# Editing a minibinder against an ASCH domain protein

The target is an ASCH domain-containing protein from Bacteroidales.

Target sequence: MKLPNDTLYLPIKQVYFDQIIAGTKKEELREIKMGITANKYLQRVMDDNGNPVKDTNDTEGYVRDLEHTDPNVSKYWIDDYNNGHFPFKPYPYTKLYLAVGYAKERDTALVEIDGYRFIPEMIRADKYAFWVIAYHIGKVLEVHRK

Starting minibinder: MLSPEDQEELDELFEDLVVEEGMDPVSGIYTADDLEGMAELRDRFGPAFDELFRAVRAERAARRR

Predicted complex (target, then binder):
């Protein structure tokens, strides 16, 4: 399936799909997992010469895994984030394409993104962190019910 | 055999099942939601789904060694 570059495809559960269409769910949150799948949400920051900006450890195309890293180590990456030196930033998607399940005929919707934030969150029990992106939902543009 | 376009779609949807739904192709432990998603992809893409599943399972199992 080909989507415009400004549109992010997201699978979603029926209950949250329905809340978004009804206008009662204003944000969609996604945990960013380590590895190549983070590239769906985040892009490398480029310097003025078109070279990727590097962190202290020269992370190569992957967002650092906070969830499985000792908080005393991951603190340095969170410090880079807080200081504006983090080597990744969100893709500036303007729309979400939401789909409930994987069948050929399924509920889908196209919605505007009118704001987003990329933040670290803490896991309360053991003080580990993880990266989150939150998309603020604007207008519902299209709805298809199977 | 799938068209390149259909294979690309299968690859993307399978990745979403693993990453967003949390289906672990190596453990063999699946939730009801995992099973439903797998069944839906198999119904859509036929043997190509099974081939992809097997390939991803083998690749990830090798990485855990």
């Amino acid at each position: 399936m080909k989507l415009p570059n400004d549109t992010l495809y997201l699978p979603i559960k029926q209950v949250y799909f329905d809340q978004i269409i009804a206008g009662t769910k204003k944000e969609e949150l996604r945990e960013i997992k380590m590895g190549i799948t983070a590239n769906k949400y985040l892009q490398r920051v480029m310097d003025d010469n078109g070279n990727p900006v590097k962190d202290t450890n020269d992370t190569e195309g992957y967002v650092r895994d906070l969830e499985h890293t000792d908080p005393n180590v991951s603190k340095y990456w969170i410090d880079d984030y807080n200081n504006g030196h983090f080597p990744f930033k969100p893709y500036p998607y303007t729309k979400l394409y939401l789909a409930v399940g994987y069948a050929k005929e399924r509920d889908t919707a196209l919605v505007e993104i009118d704001g987003y934030r990329f933040i670290p969150e803490m896991i309360r029990a053991d003080k580990y962190a993880f990266w989150v992106i939150a998309y603020h939902i604007g207008k519902v543009l299209e709805v298809h019910r199977k | 055999m799938l068209s390149p376009e259909d294979q690309e779609e299968l690859d993307e949807l399978f990745e979403d099942l693993v990453v967003e739904e949390g289906m672990d192709p190596v453990s063999g432990i699946y939730t009801a939601d995992d099973l439903e998603g797998m069944a839906e992809l198999r119904d859509r893409f036929g043997p190509a789904f099974d081939e992809l599943f097997r390939a991803v399972r083998a690749e990830r199992a090798a990485r855990r060694r």

Every structure and binding outcome described here is computed, not measured.

## Candidate 1

The starting design is the first parent. What happens if aspartate 33, in its second helix, is changed to glutamate?

Result: Predicted binding is weaker. Asp33 forms a salt bridge with the target's Lys13, whereas Glu33 only grazes that lysine. The charge is the same, so the extra methylene probably misplaces the carboxylate in this setting. The parent stays.

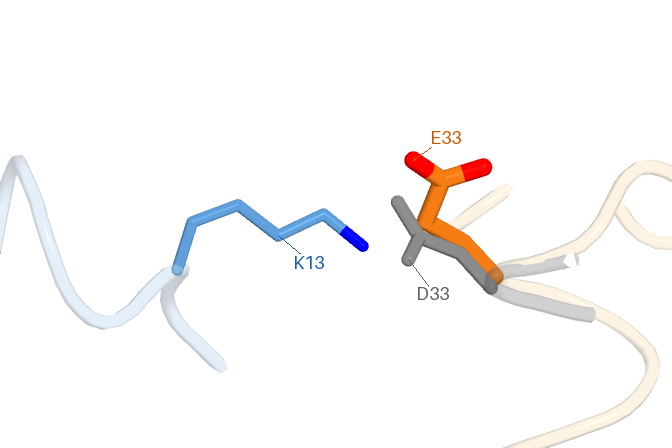
Aspartate 33 to glutamate near target Lys13, with the old side chain gray, the new one orange and target residues blue. Throughout, dashed lines are the polar contacts of just the one model drawn; the text goes by what most predictions agree on, which may be fewer bonds.

## Candidate 2

In the binder's first helix, what comes of changing glutamate 9 to valine?

Result: The edit is expected to hurt badly and is dropped. Glu9 rests against the target's Met1, while the valine variant has no reliable pose. Valine is short, uncharged and less comfortable in a helix, and any of these traits could contribute.

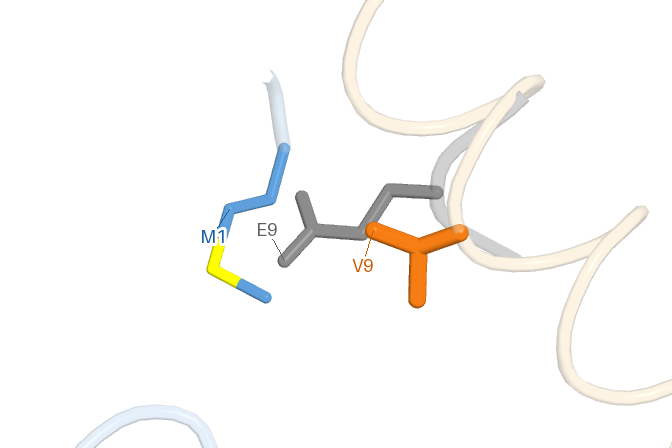
Glutamate 9 to valine near target Met1, with the variant overlaid on the parent's pose.

## Candidate 3

How does the binder respond when glutamate 40, in the second helix, is changed to glutamine?

Result: The edit is predicted to be harmless, but brings no gain. Both side chains hydrogen-bond to the backbone of target Tyr102 and lie against Tyr102 and Ala103, so the charge seems dispensable. Elsewhere, binder Glu12 replaces Glu9 at the target's Met1, and binder Val19 reaches target Lys33 and Ile36. The parent is retained.

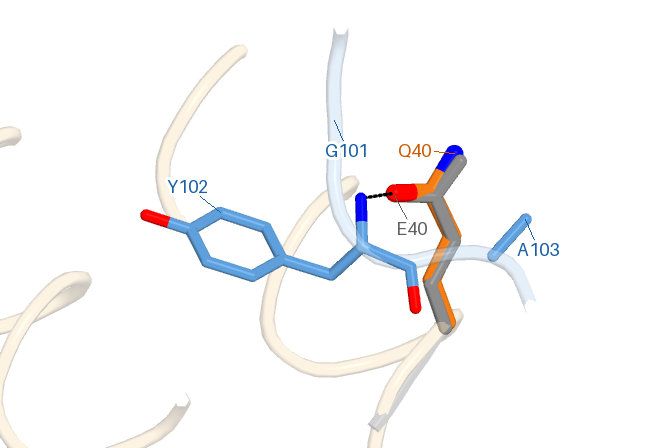
Glutamate 40 to glutamine beside target Gly101, Tyr102 and Ala103.

## Candidate 4

What about valine 19 to glutamate, in the first helix?

Result: Predicted binding is stronger. Valine simply leans on the target's Thr37, whereas glutamate hydrogen-bonds to it. A polar partner plausibly suits threonine's hydroxyl, and glutamate also favors a helix more than valine does. Although binder Glu9 loses touch with target Met1, this candidate becomes the parent.

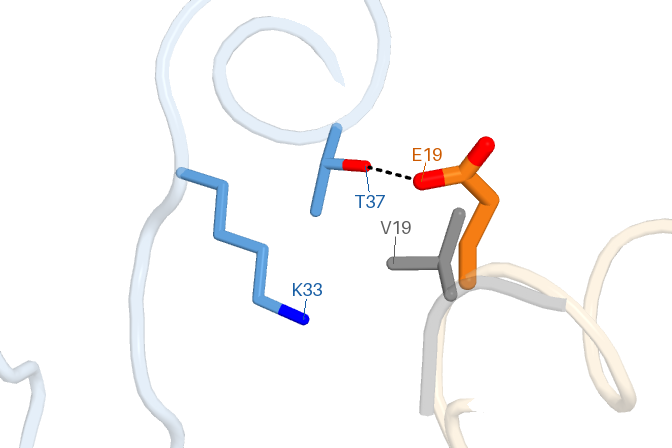
Valine 19 to glutamate near target Lys33 and Thr37.

## Candidate 5

Suppose we combine leucine 17 to isoleucine, glutamate 20 to phenylalanine, glutamate 21 to methionine and glutamate 40 to tyrosine. How does the binder fare?

Result: Predicted binding is far weaker, and the set is discarded. No dependable pose emerges. In the parent, Glu20 forms salt bridges with target Arg30 and Lys40, Glu21 pairs with target Lys13, and binder positions 17, 21 and 40 touch Tyr102. Stripping acids from a surface that faces basic residues is a plausible cause, but no single edit can be blamed.

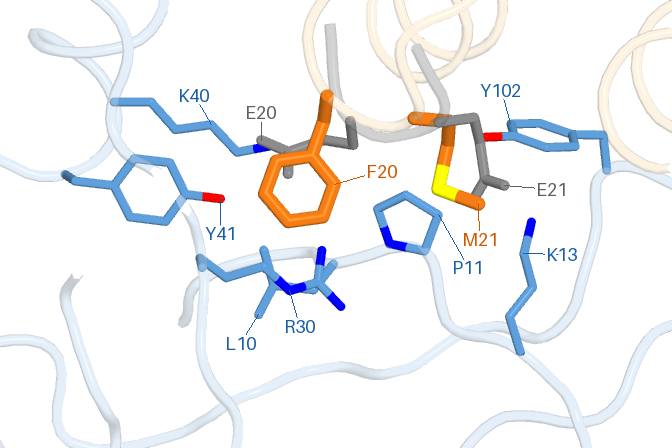
Glutamate 20 to phenylalanine and glutamate 21 to methionine, overlaid on the parent's pose near target Lys13, Arg30, Lys40 and Tyr102.

## Candidate 6

What follows from changing glutamate 21 to serine, in the first helix?

Result: This is expected to reduce affinity sharply. Glu21 both pairs with the target's Lys13 and lies against Tyr102, while serine makes no lasting contact. It is polar, but probably too short to reach either partner. Glu21 stays.

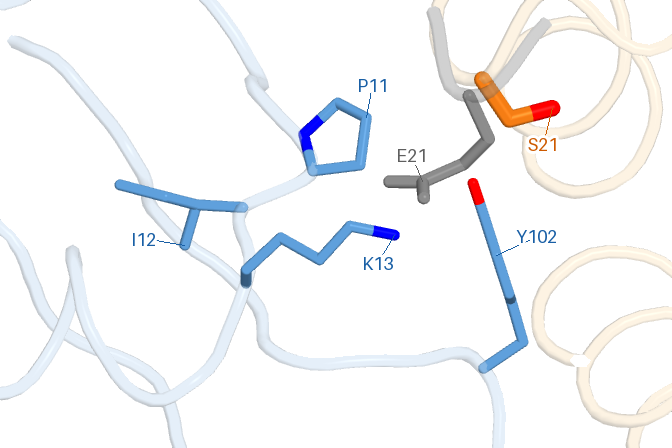
Glutamate 21 to serine near target Pro11, Lys13 and Tyr102.

## Candidate 7

What is the joint effect of leucine 13 to methionine, leucine 17 to isoleucine, glutamate 20 to methionine and arginine 44 to tyrosine?

Result: The combination is predicted to be harmful and is set aside. The binder docks differently. Met20 gives up glutamate's bonds to target Arg30, Lys40 and Tyr41 and instead lies against Pro11, Ile12, Lys13, Gly101 and Tyr102. Ile17 still touches Tyr102, but binder positions 13 and 44 disengage. The new packing apparently does not repay these losses.

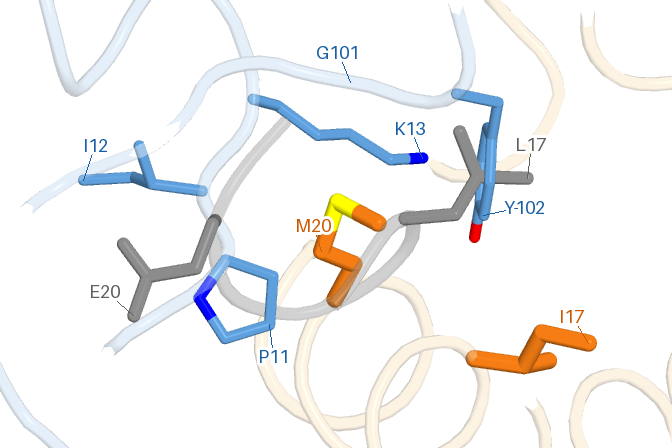
Glutamate 20 to methionine and leucine 17 to isoleucine near target Pro11, Lys13 and Tyr102, with the parent overlaid on the new pose.

## Candidate 8

Does it matter if aspartate 16, in the first helix, is changed to glutamate?

Result: The edit is expected to hurt, so Asp16 remains. Either acid sits against the target's Tyr9 and Pro11 and forms a salt bridge with Lys40. The contacts do not explain the difference.

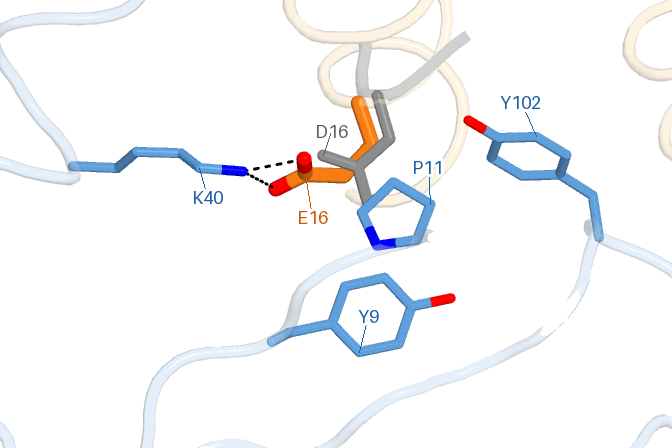
Aspartate 16 to glutamate among target Tyr9, Pro11, Lys40 and Tyr102.

## Candidate 9

What does leucine 17 to isoleucine do by itself?

Result: Predicted binding is weaker. Both isomers meet the target's Tyr102 from the first helix, but with isoleucine present, binder Glu21 loses its contact with that tyrosine. Branching closer to the backbone may disturb the fit around the ring. The parent keeps its leucine.

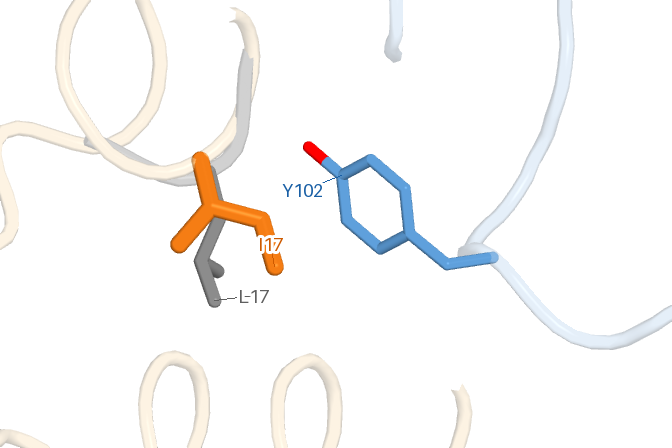
Leucine 17 to isoleucine beside target Tyr102.

## Candidate 10

In the second helix, what if we change arginine 44 to lysine?

Result: This is predicted to be very harmful and is not kept. Arg44 hydrogen-bonds to the backbone of target Tyr102 and lies along Ala103 and Lys104, despite the like charge of nearby Arg106. With lysine, the pose cannot be placed with confidence. Positive charge alone seems insufficient, which points to arginine's reach and its flat, hydrogen-bonding guanidinium group.

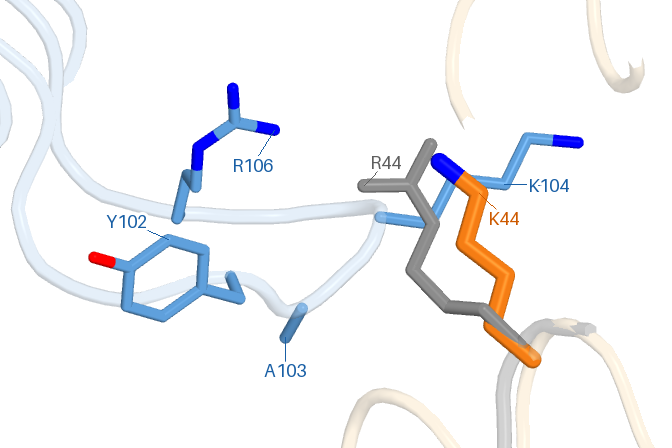
Arginine 44 to lysine, overlaid on the parent's pose near target Tyr102, Ala103, Lys104 and Arg106.

## Candidate 11

How do aspartate 11 to alanine, aspartate 16 to tyrosine, alanine 32 to proline and glutamate 40 to glutamine work together?

Result: Predicted binding is about the same, and the parent stands. Binder positions 11 and 32 make no steady contact, and Gln40 keeps glutamate's partners. Tyr16 trades contacts with target Tyr9 and Lys40 for a hydrogen bond to the Pro11 backbone and packing against Tyr102. Binder Glu9 engages target Tyr9 and Arg106, while Glu19 lets go of Thr37 and Glu20 of Pro11 and Arg30. Gains and losses may cancel.

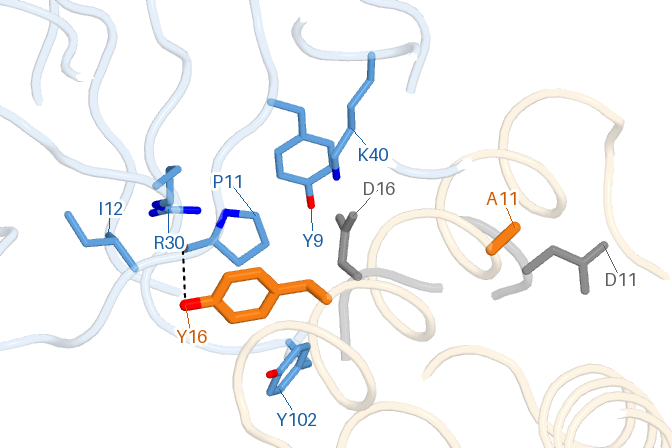
Aspartate 16 to tyrosine and aspartate 11 to alanine, shown with target Tyr9, Pro11, Lys40 and Tyr102.

## Candidate 12

Where does glutamate 21 to methionine lead when made alone?

Result: It is expected to reduce affinity. Methionine reaches the target's Pro11 and Lys13, but forfeits the salt bridge to that lysine and the contact with Tyr102. It fares better than serine, which suggests that reach has value, though a polar tip seems to suit Lys13 better. The parent is unchanged.

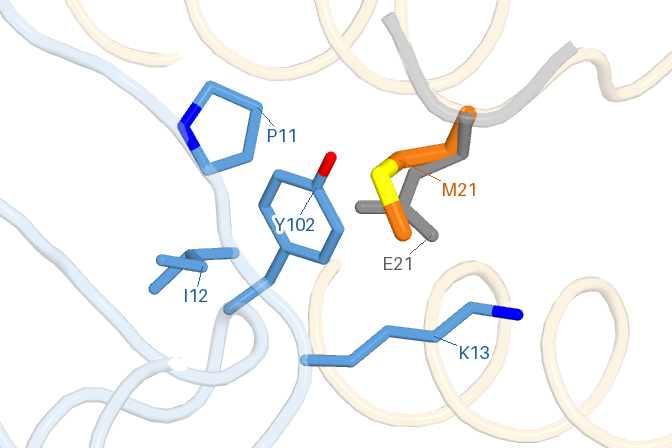
Glutamate 21 to methionine near target Pro11, Lys13 and Tyr102.

## Candidate 13

What should we expect from leucine 13 to alanine, glutamate 20 to aspartate, glutamate 21 to glutamine and glutamate 40 to alanine?

Result: Predicted binding is much weaker, so none is carried forward. Asp20 preserves the bonds to target Arg30, Lys40 and Tyr41, though it leaves Pro11. Ala13 hardly reaches target Tyr9 and Tyr102, Gln21 loses Lys13, and Ala40 loses the hydrogen bond to the Tyr102 backbone. Binder Glu9 gains a bond to the target's Met1 backbone, but the thinner cover around Tyr102 may outweigh it.

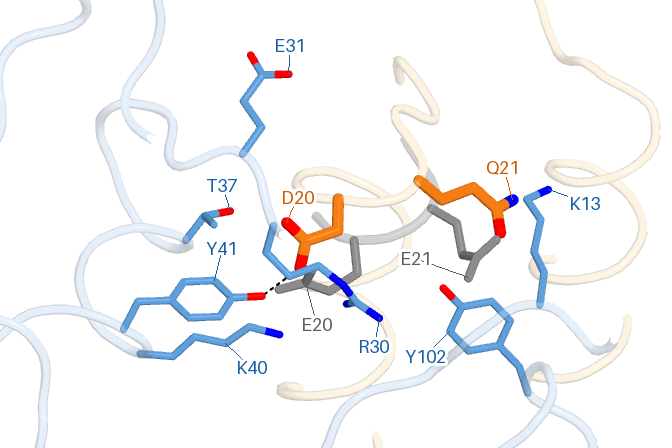
Glutamate 20 to aspartate and glutamate 21 to glutamine near target Lys13, Arg30, Lys40, Tyr41 and Tyr102.

## Candidate 14

Now take glutamate 21 to asparagine, aspartate 33 to glutamate, glutamate 40 to glutamine and aspartate 43 to glutamate. What is the outcome?

Result: The set is expected to enhance affinity and becomes the parent. Asn21 hydrogen-bonds to target Lys13, Glu33 forms a salt bridge with it, Gln40 holds the Tyr102 backbone, and Glu43 stays clear of the target. Binder Glu9 gains a hydrogen bond to target Tyr9 and a salt bridge with Arg106, while Asp16 releases Tyr9 and Lys40, and Glu19 releases Thr37.

No one edit earns the credit. On an earlier parent, Glu33 alone was predicted to hurt and Gln40 alone to make no difference, so context appears to matter.

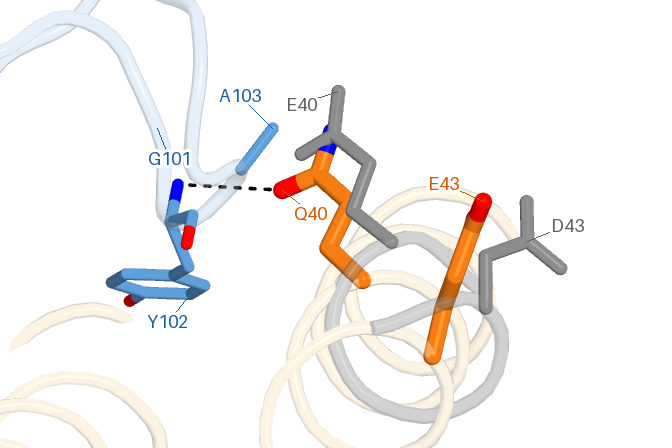
Glutamate 40 to glutamine and aspartate 43 to glutamate, shown with target Gly101, Tyr102 and Ala103.

## Candidate 15

How does this parent take leucine 17 to phenylalanine, glutamate 20 to threonine, glutamate 33 to tryptophan and leucine 41 to glutamine?

Result: The edits are predicted to be strongly harmful and are abandoned. The variant yields no trustworthy pose. In the parent, both leucines press on target Tyr102, Glu20 hydrogen-bonds to Tyr41, and Glu33 pairs with Lys13. With packing and polar contacts altered together, the cause cannot be isolated.

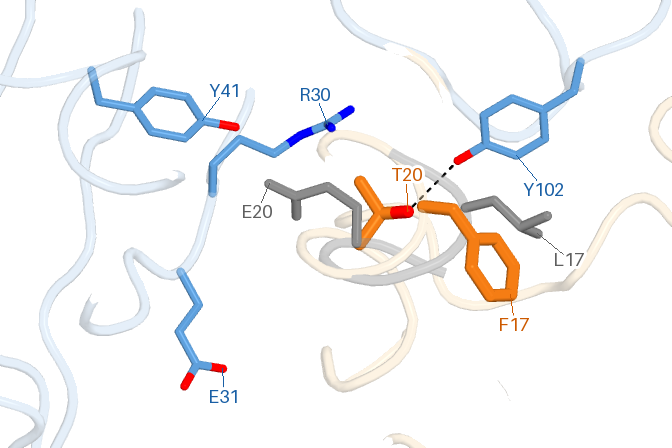
Glutamate 20 to threonine and leucine 17 to phenylalanine near target Arg30, Tyr41 and Tyr102.

## Candidate 16

What happens in the second helix on changing glycine 37 to leucine?

Result: The edit is predicted to be helpful. Glycine scarcely touches the target's Tyr102, whereas leucine packs against it, and binder Gln40 gains a hydrogen bond to the backbone of target Ala103. Leucine probably fills a gap beside the ring and may also steady the helix. This candidate is the new parent.

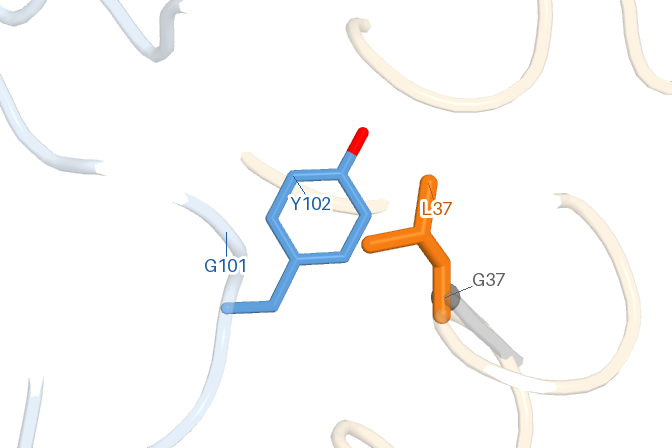
Glycine 37 to leucine beside target Gly101 and Tyr102.

## Candidate 17

What is the effect of glutamate 9 to alanine?

Result: Predicted binding is weaker. By now Glu9 hydrogen-bonds to the target's Met1 backbone and Tyr9, lies against both, and pairs with Arg106. Alanine keeps none of this, and binder Asn21 also loses its bond to target Lys13. Since alanine suits helices well, the missing acidic side chain is the likely cause. Glu9 is retained.

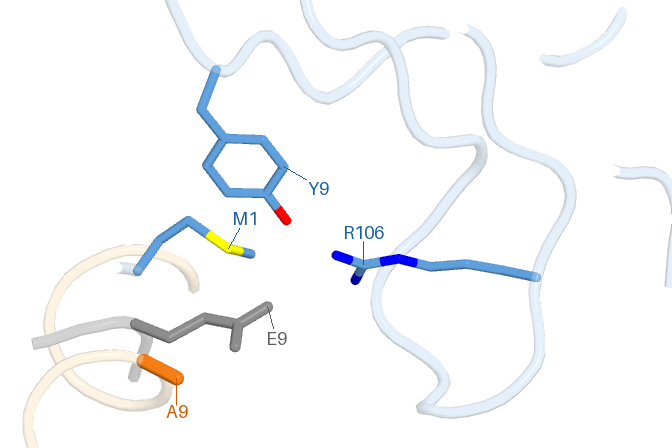
Glutamate 9 to alanine near target Met1, Tyr9 and Arg106.

## Candidate 18

And if we change arginine 44 to phenylalanine?

Result: This is expected to hurt greatly, so arginine stays. No convincing pose is found. Phenylalanine removes the like charge near target Arg106, but its ring cannot donate arginine's hydrogen bond to the Tyr102 backbone. Together with the lysine result, this suggests that the guanidinium group is worth any repulsion it brings.

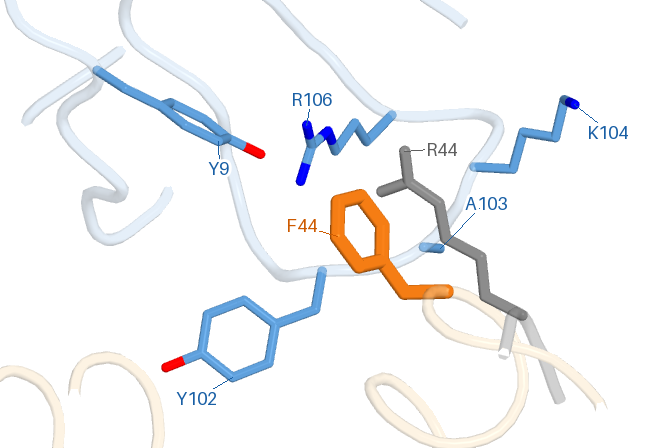
Arginine 44 to phenylalanine, overlaid on the parent's pose near target Tyr102, Lys104 and Arg106.

## Candidate 19

What does leucine 17 to phenylalanine do on its own?

Result: Predicted binding is far weaker, and the edit is rejected. Phe17 keeps both the packing and the main-chain hydrogen bond with target Tyr102, so the local contacts offer no explanation. Farther away, binder Asp16 regains its salt bridge with target Lys40, but Glu9 loses Tyr9 and Arg106. The larger ring may shift the first helix.

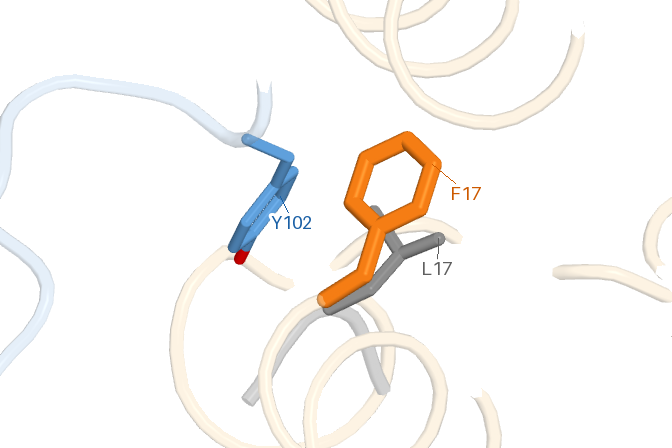
Leucine 17 to phenylalanine beside target Tyr102.

## What this target wants

The best design is candidate 16, whose modelled interface is confident and whose predicted binding is far stronger than that of the starting design. It carries valine 19 to glutamate, glutamate 21 to asparagine, aspartate 33 to glutamate, glycine 37 to leucine, glutamate 40 to glutamine and aspartate 43 to glutamate.

Final sequence: MLSPEDQEELDELFEDLVEENGMDPVSGIYTAEDLELMAQLRERFGPAFDELFRAVRAERAARRR

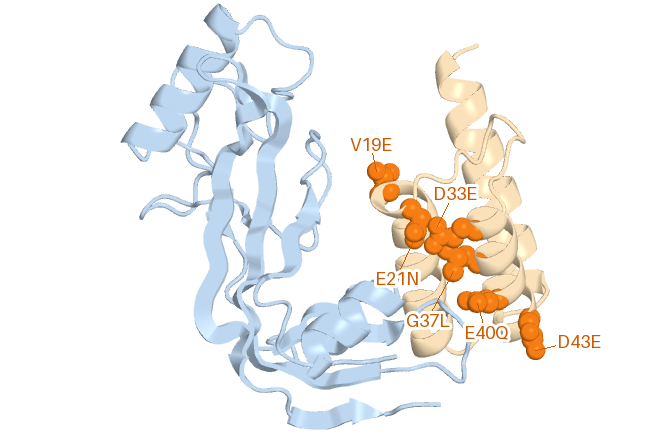
The whole final complex, with the target pale blue, the binder pale orange and side chains that differ from the start as orange spheres.

The predictions favor a binder that encloses the target's Tyr102 with leucines at positions 13, 17, 37 and 41. Shape matters as well as hydrophobicity, since neither isoleucine nor phenylalanine matches leucine at 17. The backbone of the Tyr102 loop calls for hydrogen-bond partners: glutamine or glutamate at binder position 40, and specifically arginine at 44.

Around this core, the predictions favor polar side chains that reach their partners. Binder Glu9 meets target Met1, Tyr9 and Arg106, Asp16 lies on Pro11 and Tyr102, and Glu20 bonds to Tyr41, though position 20 is never varied alone. Target Lys13 is best served by Asn21 with Glu33, a pairing tested only alongside other edits. Glutamate is preferred to valine at 19, although its bond to Thr37 does not persist.

The predictions argue against small side chains at 9, serine or methionine at 21, and wholesale replacement of interface acids with hydrophobic residues. They also warn against assuming that a similar residue will do, because aspartate 16 to glutamate and arginine 44 to lysine both keep the charge and are still expected to reduce affinity.